Biochemist: The target is a nucleotidyltransferase domain-containing protein from an Anaerolineales bacterium, possibly just one domain of it. The binder is an antibody Fv.

Target sequence: MVAQPILDNIQRYIHALEQHGLSVSQVALFGSYASGQTNEWSDIDLIVISPSFDGSVSIEDVNLLWHTTLEVDNRIEPIACGQKQWQEDMVTPLLNVARREGIVIKPVAEPA

Starting Fv: VH: QVQLVQSGGGLVKPGGSLRLSCAASGFTLSSLHMSWIRQAPGKGLEWVSDIYSDESYTEYADFVKGRLTISRDNVKNSMYLHMNSLRVEDTAVYYCARLSHPRPVWGQGTLVTVSA VL: EIVMTQSPGTLSLSPGETATLSCRASQMYSFSPAAWYQQRRGQAPRLLIYGFTIRATDTPDRFRGSGSGTDFILTISRLEPEDFAVYYCQYKNLLPTTFGQGTKLEIK

Folding the sequences together gives this model.
Amino acid sequence: MVAQPILDNIQRYIHALEQHGLSVSQVALFGSYASGQTNEWSDIDLIVISPSFDGSVSIEDVNLLWHTTLEVDNRIEPIACGQKQWQEDMVTPLLNVARREGIVIKPVAEPA
Amino acid sequence: QVQLVQSGGGLVKPGGSLRLSCAASGFTLSSLHMSWIRQAPGKGLEWVSDIYSDESYTEYADFVKGRLTISRDNVKNSMYLHMNSLRVEDTAVYYCARLSHPRPVWGQGTLVTVSA
Amino acid sequence: EIVMTQSPGTLSLSPGETATLSCRASQMYSFSPAAWYQQRRGQAPRLLIYGFTIRATDTPDRFRGSGSGTDFILTISRLEPEDFAVYYCQYKNLLPTTFGQGTKLEIK
């Protein structure tokens, strides 16, 4: 169960990424905030899933993810993942943990 | 004050056992990703083990698999490295750490010496 | 398994010079950013750079991270006496958290 202020920060993070030109399909929240056992030192662990990361992830892509945390919430610890990799990679332990124990969050539109 | 305070090291003979302790102060260890890292004298940093948020996933370096066990005690706000069948090459300073970015926390290190 | 290879093993320079330290990953990681740690004698490692290029709190401006492909560079301009230490690169991932073998920066 994820507290609403955390969900709001995640949505603001997704929106900021989209404003910088990244197409975000969804994010997977895992770790402390997905389990609900948190303190002020807990990271917001996110897998950022995008078709833009299919094939490869550049240093510029990773810089975008990390620099955008400074705009929104620096507890966010982002990991780039392609849409194809999220769908098909069943051997990478982090992805399996995130699918099993995490919470998938899809972008919501900003109110007009 | 956020810190990790380590204890439990010492001298042990080959084949022996030790339990290393790592107590958190100023933050709660439970549900955090935590690591053990070691450093042999004059050598580099070497990952040993991870424990994840709900303890359902632990991971070990190949050179320690089957001999070392990581665990966490939420009541004592501590984690442990249970070391068995120790070898001379396990001699190192052992660090517990939270390796998150941007805010890592490292313990002060605990020396383990394995010598006949 | 991902291997991190640092070069050079030892770099001998004088204060005021510029150090260039390299780290190469055996394959590209999409999951984890590169980070750089400094370890001074008798101390635990200290985070300098994360997210490839972001300076950690209290890291001086003279420390700069950069990279291309699987090659990651730490540049230290205008070396100060306290900068002579061992430097480790790190990739944090699922399998396992990986450190390079270190580069010792020593006074010439």
């Amino acid at each position: 169960m994820v507290a609403q202020p955390i969900l709001d920060n995640i949505q603001r993070y997704i929106h900021a990424l989209e404003q910088h030109g990244l197409s975000v399909s969804q994010v997977a929240l895992f770790g402390s905030y997905a389990s609900g056992q948190t303190n002020e030192w807990s990271d917001i662990d996110l897998i950022v899933i995008s078709p833009s990361f299919d094939g490869s992830v550049s240093i510029e892509d990773v810089n975008l993810l990390w620099h955008t945390t400074l705009e929104v919430d620096n507890r966010i610890e982002p990991i780039a993942c392609g849409q194809k990799q999220w769908q098909e990679d069943m051997v990478t332990p982090l992805l399996n943990v995130a699918r099993r124990e995490g919470i998938v969050i899809k972008p919501v539109a900003e109110p007009a | 004050q956020v810190q990790l305070v380590q204890s439990g090291g010492g001298l042990v003979k080959p084949g022996g056992s030790l339990r290393l302790s790592c107590a958190a102060s100023g933050f709660t260890l439970s549900s955090l990703h935590m690591s053990w890292i070691r450093q042999a004298p004059g050598k580099g940093l070497e990952w040993v083990s991870d424990i994840y948020s709900d303890e359902s996933y632990t991971e070990y370096a190949d050179f320690v698999k089957g001999r070392l066990t990581i665990s966490r005690d939420n009541v004592k706000n501590s984690m442990y490295l249970h070391m068995n069948s120790l070898r001379v090459e396990d001699t190192a300073v052992y660090y517990c750490a939270r390796l998150s970015h941007p805010r890592p926390v490292w313990g002060q290190g605990t020396l383990v010496t394995v010598s006949a | 398994e991902i291997v991190m290879t640092q070069s050079p093993g030892t770099l001998s320079l004088s204060p005021g010079e510029t150090a260039t330290l390299s780290c190469r990953a055996s394959q590209m990681y999409s999951f984890s950013p590169a980070a750089w740690y400094q370890q001074r004698r008798g101390q635990a490692p200290r985070l300098l750079i994360y997210g490839f290029t972001i300076r950690a709190t209290d890291t001086p401006d003279r420390f700069r991270g950069s990279g291309s492909g699987t090659d990651f560079i730490l540049t230290i301009s205008r070396l100060e006496p306290e900068d002579f230490a061992v430097y480790y690169c790190q990739y944090k991932n699922l399998l396992p958290t990986t450190f390079g073998q270190g580069t010792k920066l020593e006074i010439k």

Where is the site?

Structural biologist: It spans helices, strands and loops. The heavy chain meets the target loop bearing Trp41 and Asp43, while the light chain covers the helix carrying Ile59, Val62 and Trp66. I call binder residues heavy or light, numbered sequentially along each chain; all others are the target's. Every structure and binding outcome here is computed, not measured.

Biochemist: The starting Fv is our baseline. What does heavy His101Arg do?

Structural biologist: Predicted binding is far weaker, so we discard it. In CDR-H3, the histidine rests against Trp66 and hydrogen-bonds through its backbone to Glu77. With arginine, the model finds no reliable placement. A long, charged side chain may fit poorly where a compact ring sat.

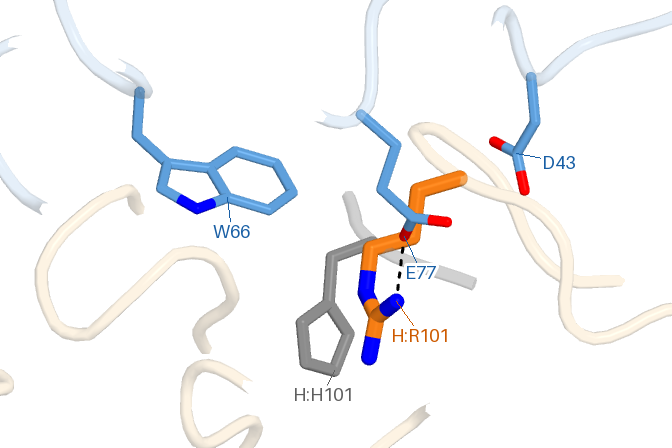
Heavy His101Arg near target Asp43, Trp66 and Glu77, with the old side chain gray, the new one orange and target residues blue. The close-ups each come from a single predicted structure, whose polar contacts are dashed; the text follows the consensus of the predictions, so the two can differ.

Biochemist: How about heavy Leu32Asn, heavy Ser100Glu and light Phe52Tyr together?

Structural biologist: They rank far worse and are dropped. Originally, the leucine touches Ser42, the serine hydrogen-bonds to Asp43, and the phenylalanine lies against Ile59 and Val62. The variant has no dependable pose. Glutamate could repel Asp43, but no single mutation can be blamed.

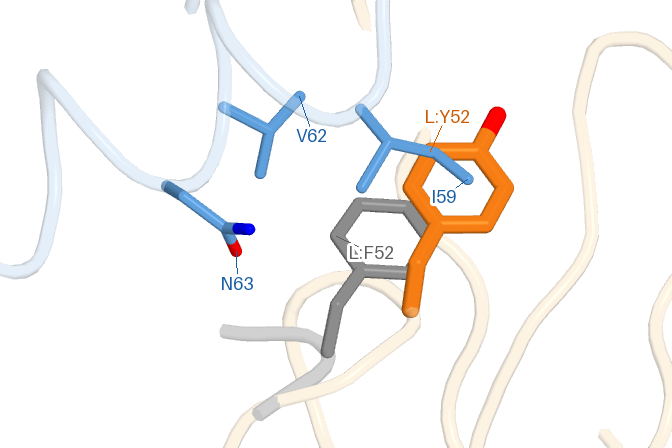
Light Phe52Tyr with target Ile59, Val62 and Asn63.

Biochemist: And light Tyr50His with light Gly51His?

Structural biologist: Computed binding goes down sharply, and the baseline stands. The framework tyrosine packs against Trp66, while the glycine just grazes Asn63 and Trp66. The new complex is too uncertain to read; altered ring packing or crowding could be responsible.

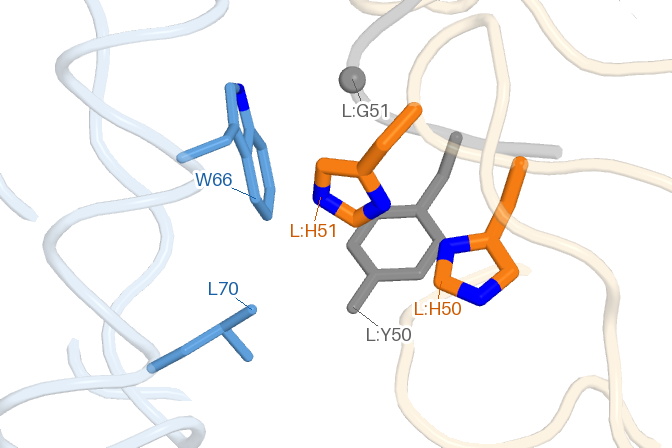
Light Tyr50His and Gly51His beside target Trp66 and Leu70.

Biochemist: What happens with light Ser30Asn and light Ile54Trp?

Structural biologist: That pair is much less likely to bind, by the model, and is set aside. The serine touches Val57, and the isoleucine in CDR-L2 contacts Trp66 and His67. No convincing pose emerges. Tryptophan may be too bulky against that helix, though it isn't tested alone.

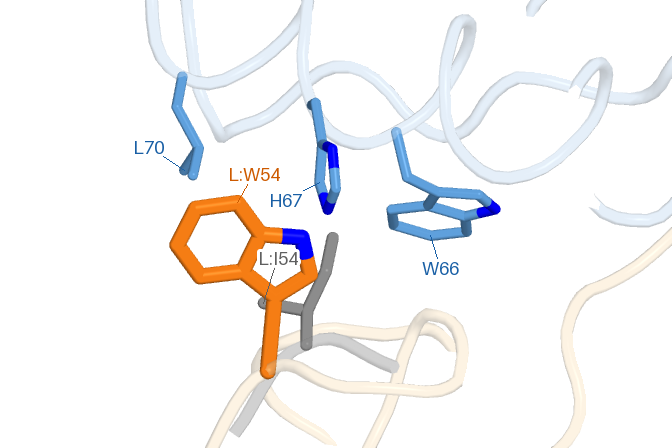
Light Ile54Trp with target Trp66, His67 and Leu70.

Biochemist: What about light Leu94Thr alone?

Structural biologist: It is predicted to bind more weakly, so leucine stays. This CDR-L3 residue packs against the target's Thr92 and Leu94, whereas threonine holds no consistent contact. Light Phe31 picks up Ala80, but the shorter, more polar threonine probably gives up useful hydrophobic burial.

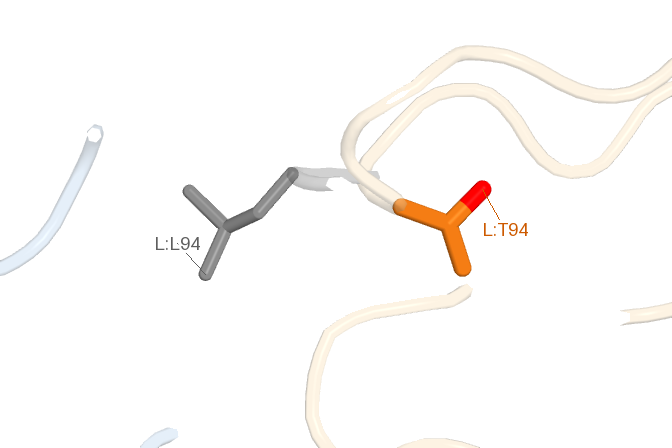
Light Leu94Thr, with the old binder overlaid on the new pose and no target residue near enough to draw.

Biochemist: Next is heavy Leu32Pro, in CDR-H1.

Structural biologist: Computed binding is about unchanged, and we keep the baseline. The leucine's contact with Ser42 gives way to proline packing on Phe30 and Asp45. Heavy Ser30 gains a hydrogen bond to the Gln37 backbone, and light Met28 reaches Ile59. It looks like an even trade.

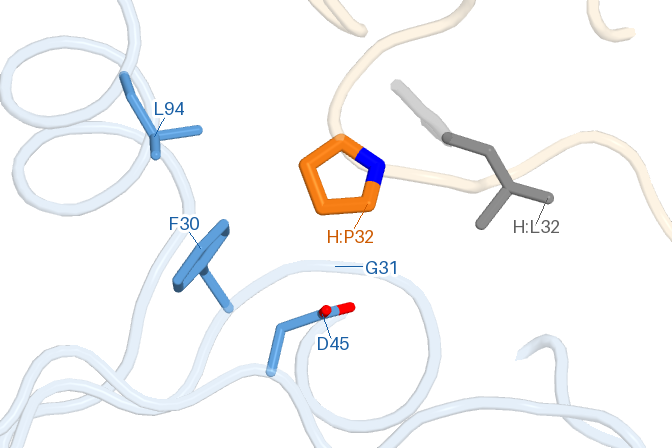
Heavy Leu32Pro near target Phe30, Gly31, Asp45 and Leu94, with the old binder overlaid on the new pose.

Biochemist: How do heavy Arg98His and light Thr53Ser fare?

Structural biologist: They rank better and become the baseline. Histidine keeps the arginine's hydrogen bond to the Trp41 backbone but loses its salt bridge with Asp43. The threonine hydrogen-bonded to Asn63; serine only brushes Asn63 and His67. Heavy Pro102 newly touches Asn74, but the contacts don't readily explain the gain.

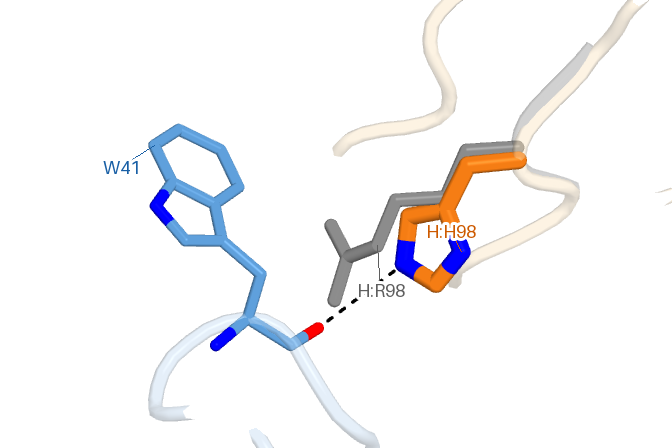
Heavy Arg98His beside target Trp41, with the old binder overlaid on the new pose.

Biochemist: Then light Ile54Val with light Leu94Phe?

Structural biologist: The ranking hardly moves, so neither is adopted. Valine keeps the isoleucine's contacts with Trp66, His67 and Leu70. Phenylalanine retains the target's Phe30 and Leu94 but not Val97, and light Pro33 loses Val62. Both swaps preserve hydrophobic character, which may be why the pair is tolerated.

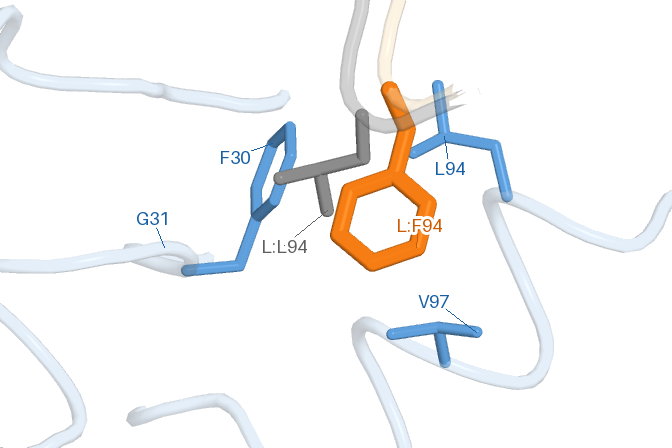
Light Leu94Phe with target Phe30, Gly31, Leu94 and Val97.

Biochemist: What of heavy Ser30His, heavy His101Tyr and light Phe52Ala?

Structural biologist: Predicted binding is weaker, and the baseline holds. Both heavy positions keep their backbone hydrogen bonds, to Asn39 and Glu77 respectively, and the tyrosine adds packing on Trp66. Alanine, however, scarcely reaches Ile59 and Val62, which phenylalanine covered. That lost hydrophobic contact is a plausible cause, though it isn't isolated.

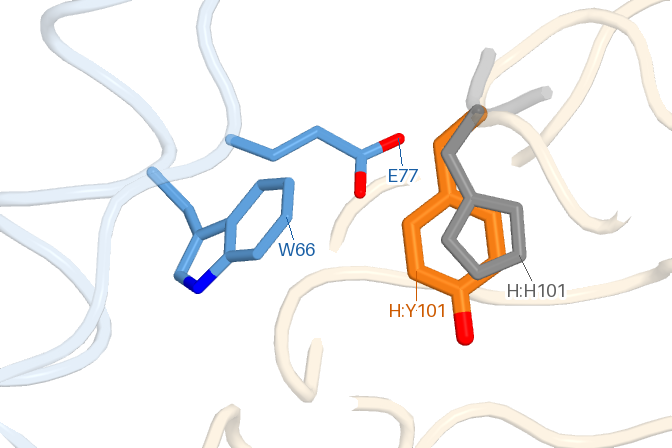
Heavy His101Tyr with target Trp66 and Glu77.

Biochemist: And light Tyr50Trp by itself?

Structural biologist: It ranks far worse and is rejected. Tyrosine's packing on Trp66 gives way to no trustworthy pose at all. Since this is the only mutation, an aromatic ring as such appears insufficient; its size and shape probably matter.

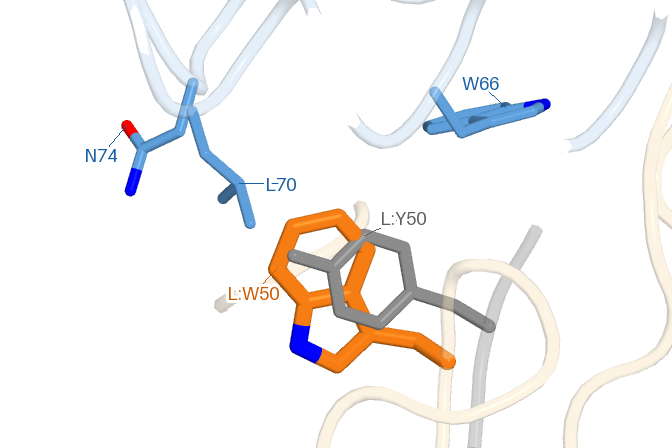
Light Tyr50Trp near target Trp66, Leu70 and Asn74.

Biochemist: What follows from light Phe31Ile with light Tyr50Asn?

Structural biologist: Computed binding goes down steeply, so we leave both behind. The phenylalanine lay against Ile79 and Gln85, and the tyrosine against Trp66; the variant cannot be placed reliably. Either could matter, but the result fits the other substitutions at light Tyr50.

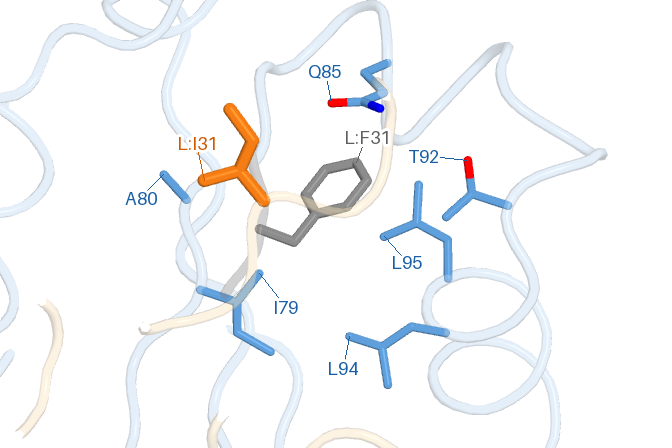
Light Phe31Ile with target Ile79, Ala80, Gln85, Thr92, Leu94 and Leu95, the variant overlaid on the earlier pose.

Biochemist: This round has light Ser30Asn, light Phe31Leu and light Pro33Ser, all in CDR-L1.

Structural biologist: The trio is predicted to bind more tightly and is our new baseline. The pose shifts. Where serine had no stable contact, asparagine hydrogen-bonds to Gln85 and the Ala80 backbone. Leucine meets Val62, leaving the phenylalanine's Ile79 and Gln85, and the new serine keeps the proline's Trp66 contact but not Val62.

Elsewhere, heavy Asp54 gains a salt bridge with Arg100, and heavy His98 loses its bond to Trp41. The asparagine's amide suits its polar partners, but credit belongs to the set: the same mutation ranked far worse alongside light Ile54Trp.

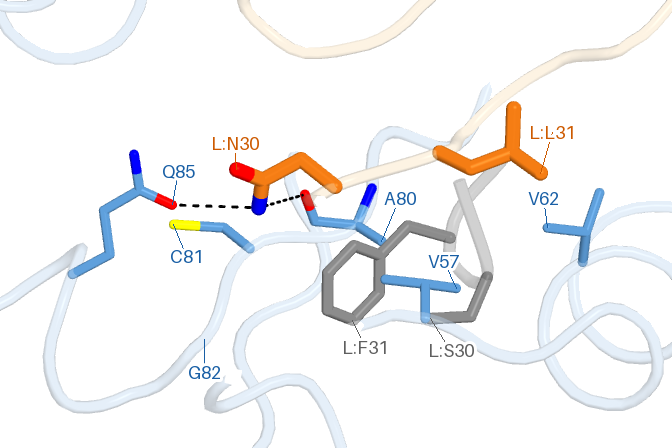
Light Ser30Asn and Phe31Leu near target Val57, Val62, Ala80, Cys81, Gly82 and Gln85, with the old binder overlaid on the new pose.

Biochemist: What does heavy Tyr57Ser do in CDR-H2?

Structural biologist: Computed binding goes up, and we carry it forward. Tyrosine packed on Pro93 and Val97, while serine merely skims Val97 and Arg100. However, heavy Tyr52 now reaches Pro93, heavy Asp54 touches Val97, and heavy His98 hydrogen-bonds to Asp43. In this setting, neighbors seem able to take over the vacated surface.

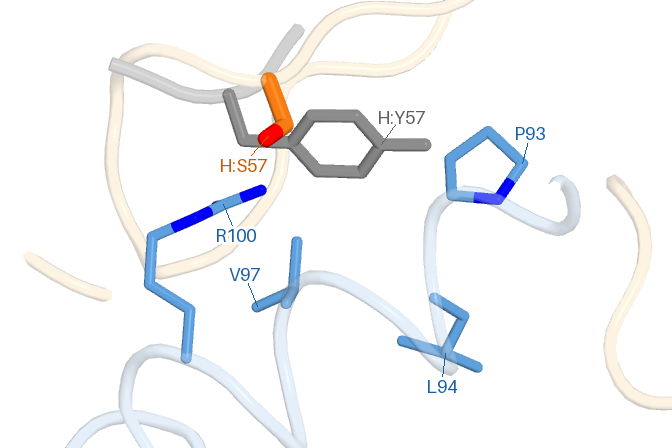
Heavy Tyr57Ser with target Pro93, Leu94, Val97 and Arg100.

Biochemist: And heavy Leu99Phe with light Asn30Asp?

Structural biologist: Predicted binding is much weaker, so both are dropped. Phenylalanine, like the leucine, makes only glancing contact near Glu77. Aspartate loses the asparagine's hydrogen bond to Gln85, perhaps because it lacks the amide donor. Heavy His98 and heavy Arg103 also lose their bonds to Asp43. Either mutation could be responsible.

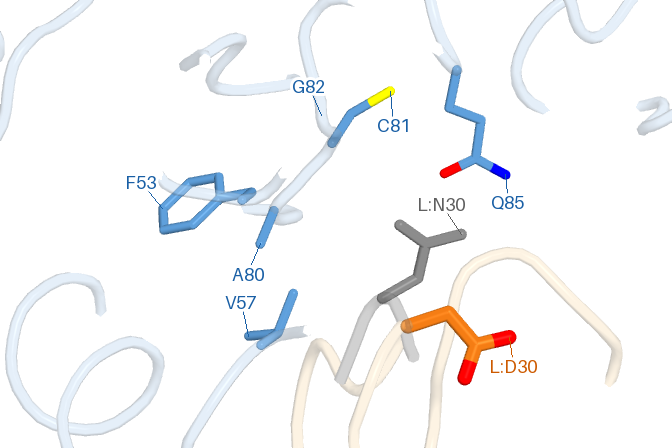
Light Asn30Asp with target Phe53, Val57, Ala80, Cys81, Gly82 and Gln85.

Biochemist: How about light Tyr29His, light Ser33Leu and light Gly51Phe?

Structural biologist: By the model, that variant is far less likely to bind, and the baseline remains. The tyrosine touches Gly55, the serine rests on Trp66, and the glycine lies just off Asn63 and Trp66. No credible pose survives. Added bulk around Trp66 may crowd the interface, though the effects can't be separated.

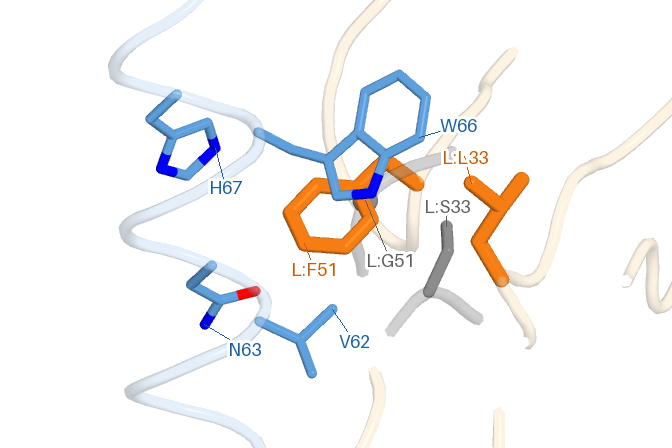
Light Ser33Leu and Gly51Phe beside target Val62, Asn63, Trp66 and His67.

Biochemist: What comes of heavy Ser57Tyr with heavy Pro102Arg?

Structural biologist: Predicted binding is stronger, and both are kept. Proline hardly touched Asn74; arginine forms a salt bridge with Asp43, hydrogen-bonds to the Trp41 and Ser42 backbones, and packs on Asn74 and Arg75. Unlike the serine, tyrosine covers the target's Pro93, Leu94 and Val97, also bonding to that leucine's backbone, while heavy Tyr52 loses that patch.

Arginine's charge suits the acidic loop. As removing this tyrosine helped earlier, the arginine may drive the gain, but neither mutation is isolated here.

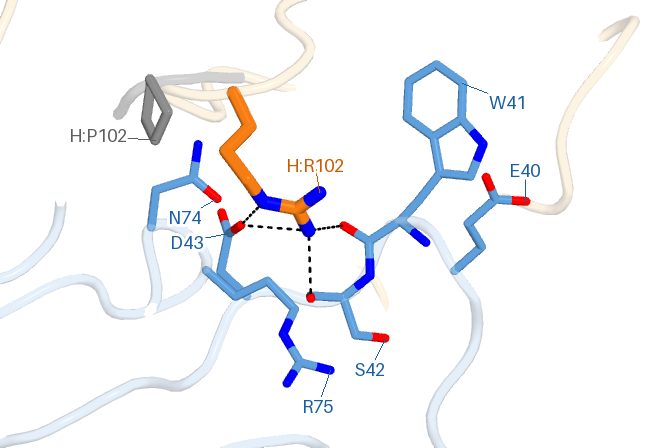
Heavy Pro102Arg with target Glu40, Trp41, Ser42, Asp43, Asn74 and Arg75.

Biochemist: Which design is best overall?

Structural biologist: That last one, which ranks far better than the start and has a confidently predicted interface. It carries heavy Arg98His and Pro102Arg, plus light Ser30Asn, Phe31Leu, Pro33Ser and Thr53Ser.

Final Fv: VH: QVQLVQSGGGLVKPGGSLRLSCAASGFTLSSLHMSWIRQAPGKGLEWVSDIYSDESYTEYADFVKGRLTISRDNVKNSMYLHMNSLRVEDTAVYYCAHLSHRRPVWGQGTLVTVSA VL: EIVMTQSPGTLSLSPGETATLSCRASQMYNLSSAAWYQQRRGQAPRLLIYGFSIRATDTPDRFRGSGSGTDFILTISRLEPEDFAVYYCQYKNLLPTTFGQGTKLEIK

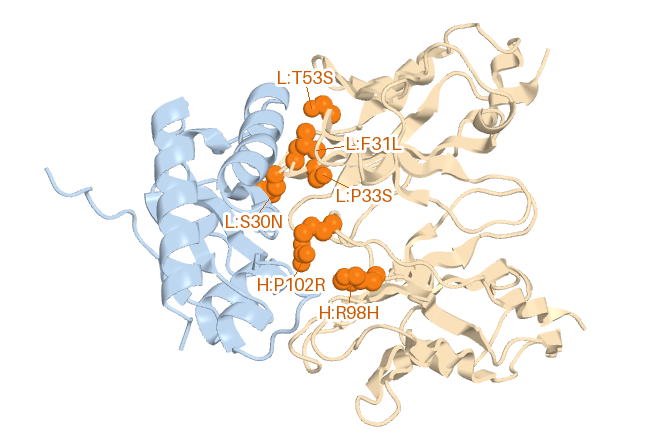
The final complex, with the target pale blue, the binder pale orange and side chains that differ from the start as orange spheres.

Biochemist: So what does this target want from a binder?

Structural biologist: The predictions favor positive charge and hydrogen-bond donors at the acidic loop: heavy Arg102 and heavy Ser100 toward Asp43, and heavy Arg103 toward Glu40. Trp41 is covered by nonpolar and ring side chains, including heavy Val2, Phe27 and His98.

Around Trp66, they favor the rings of light Tyr50 and heavy His101, small residues at light 33 and 51, and a modest aliphatic one at light 54. Hydrophobic light Leu31 and Phe52 cover Val62, the latter also Ile59, and light 94 does best as a sizable hydrophobe. Light Asn30 offers an amide to Gln85, and light Lys92 pairs with Glu77. Heavy 57 appears to depend on context.

On single-mutation evidence, the predictions argue against arginine at heavy 101, tryptophan at light 50 and threonine at light 94. More tentatively, from combined mutations, they disfavor extra bulk beside Trp66, shrinking light Phe52, and acidic side chains at heavy 100 or light 30.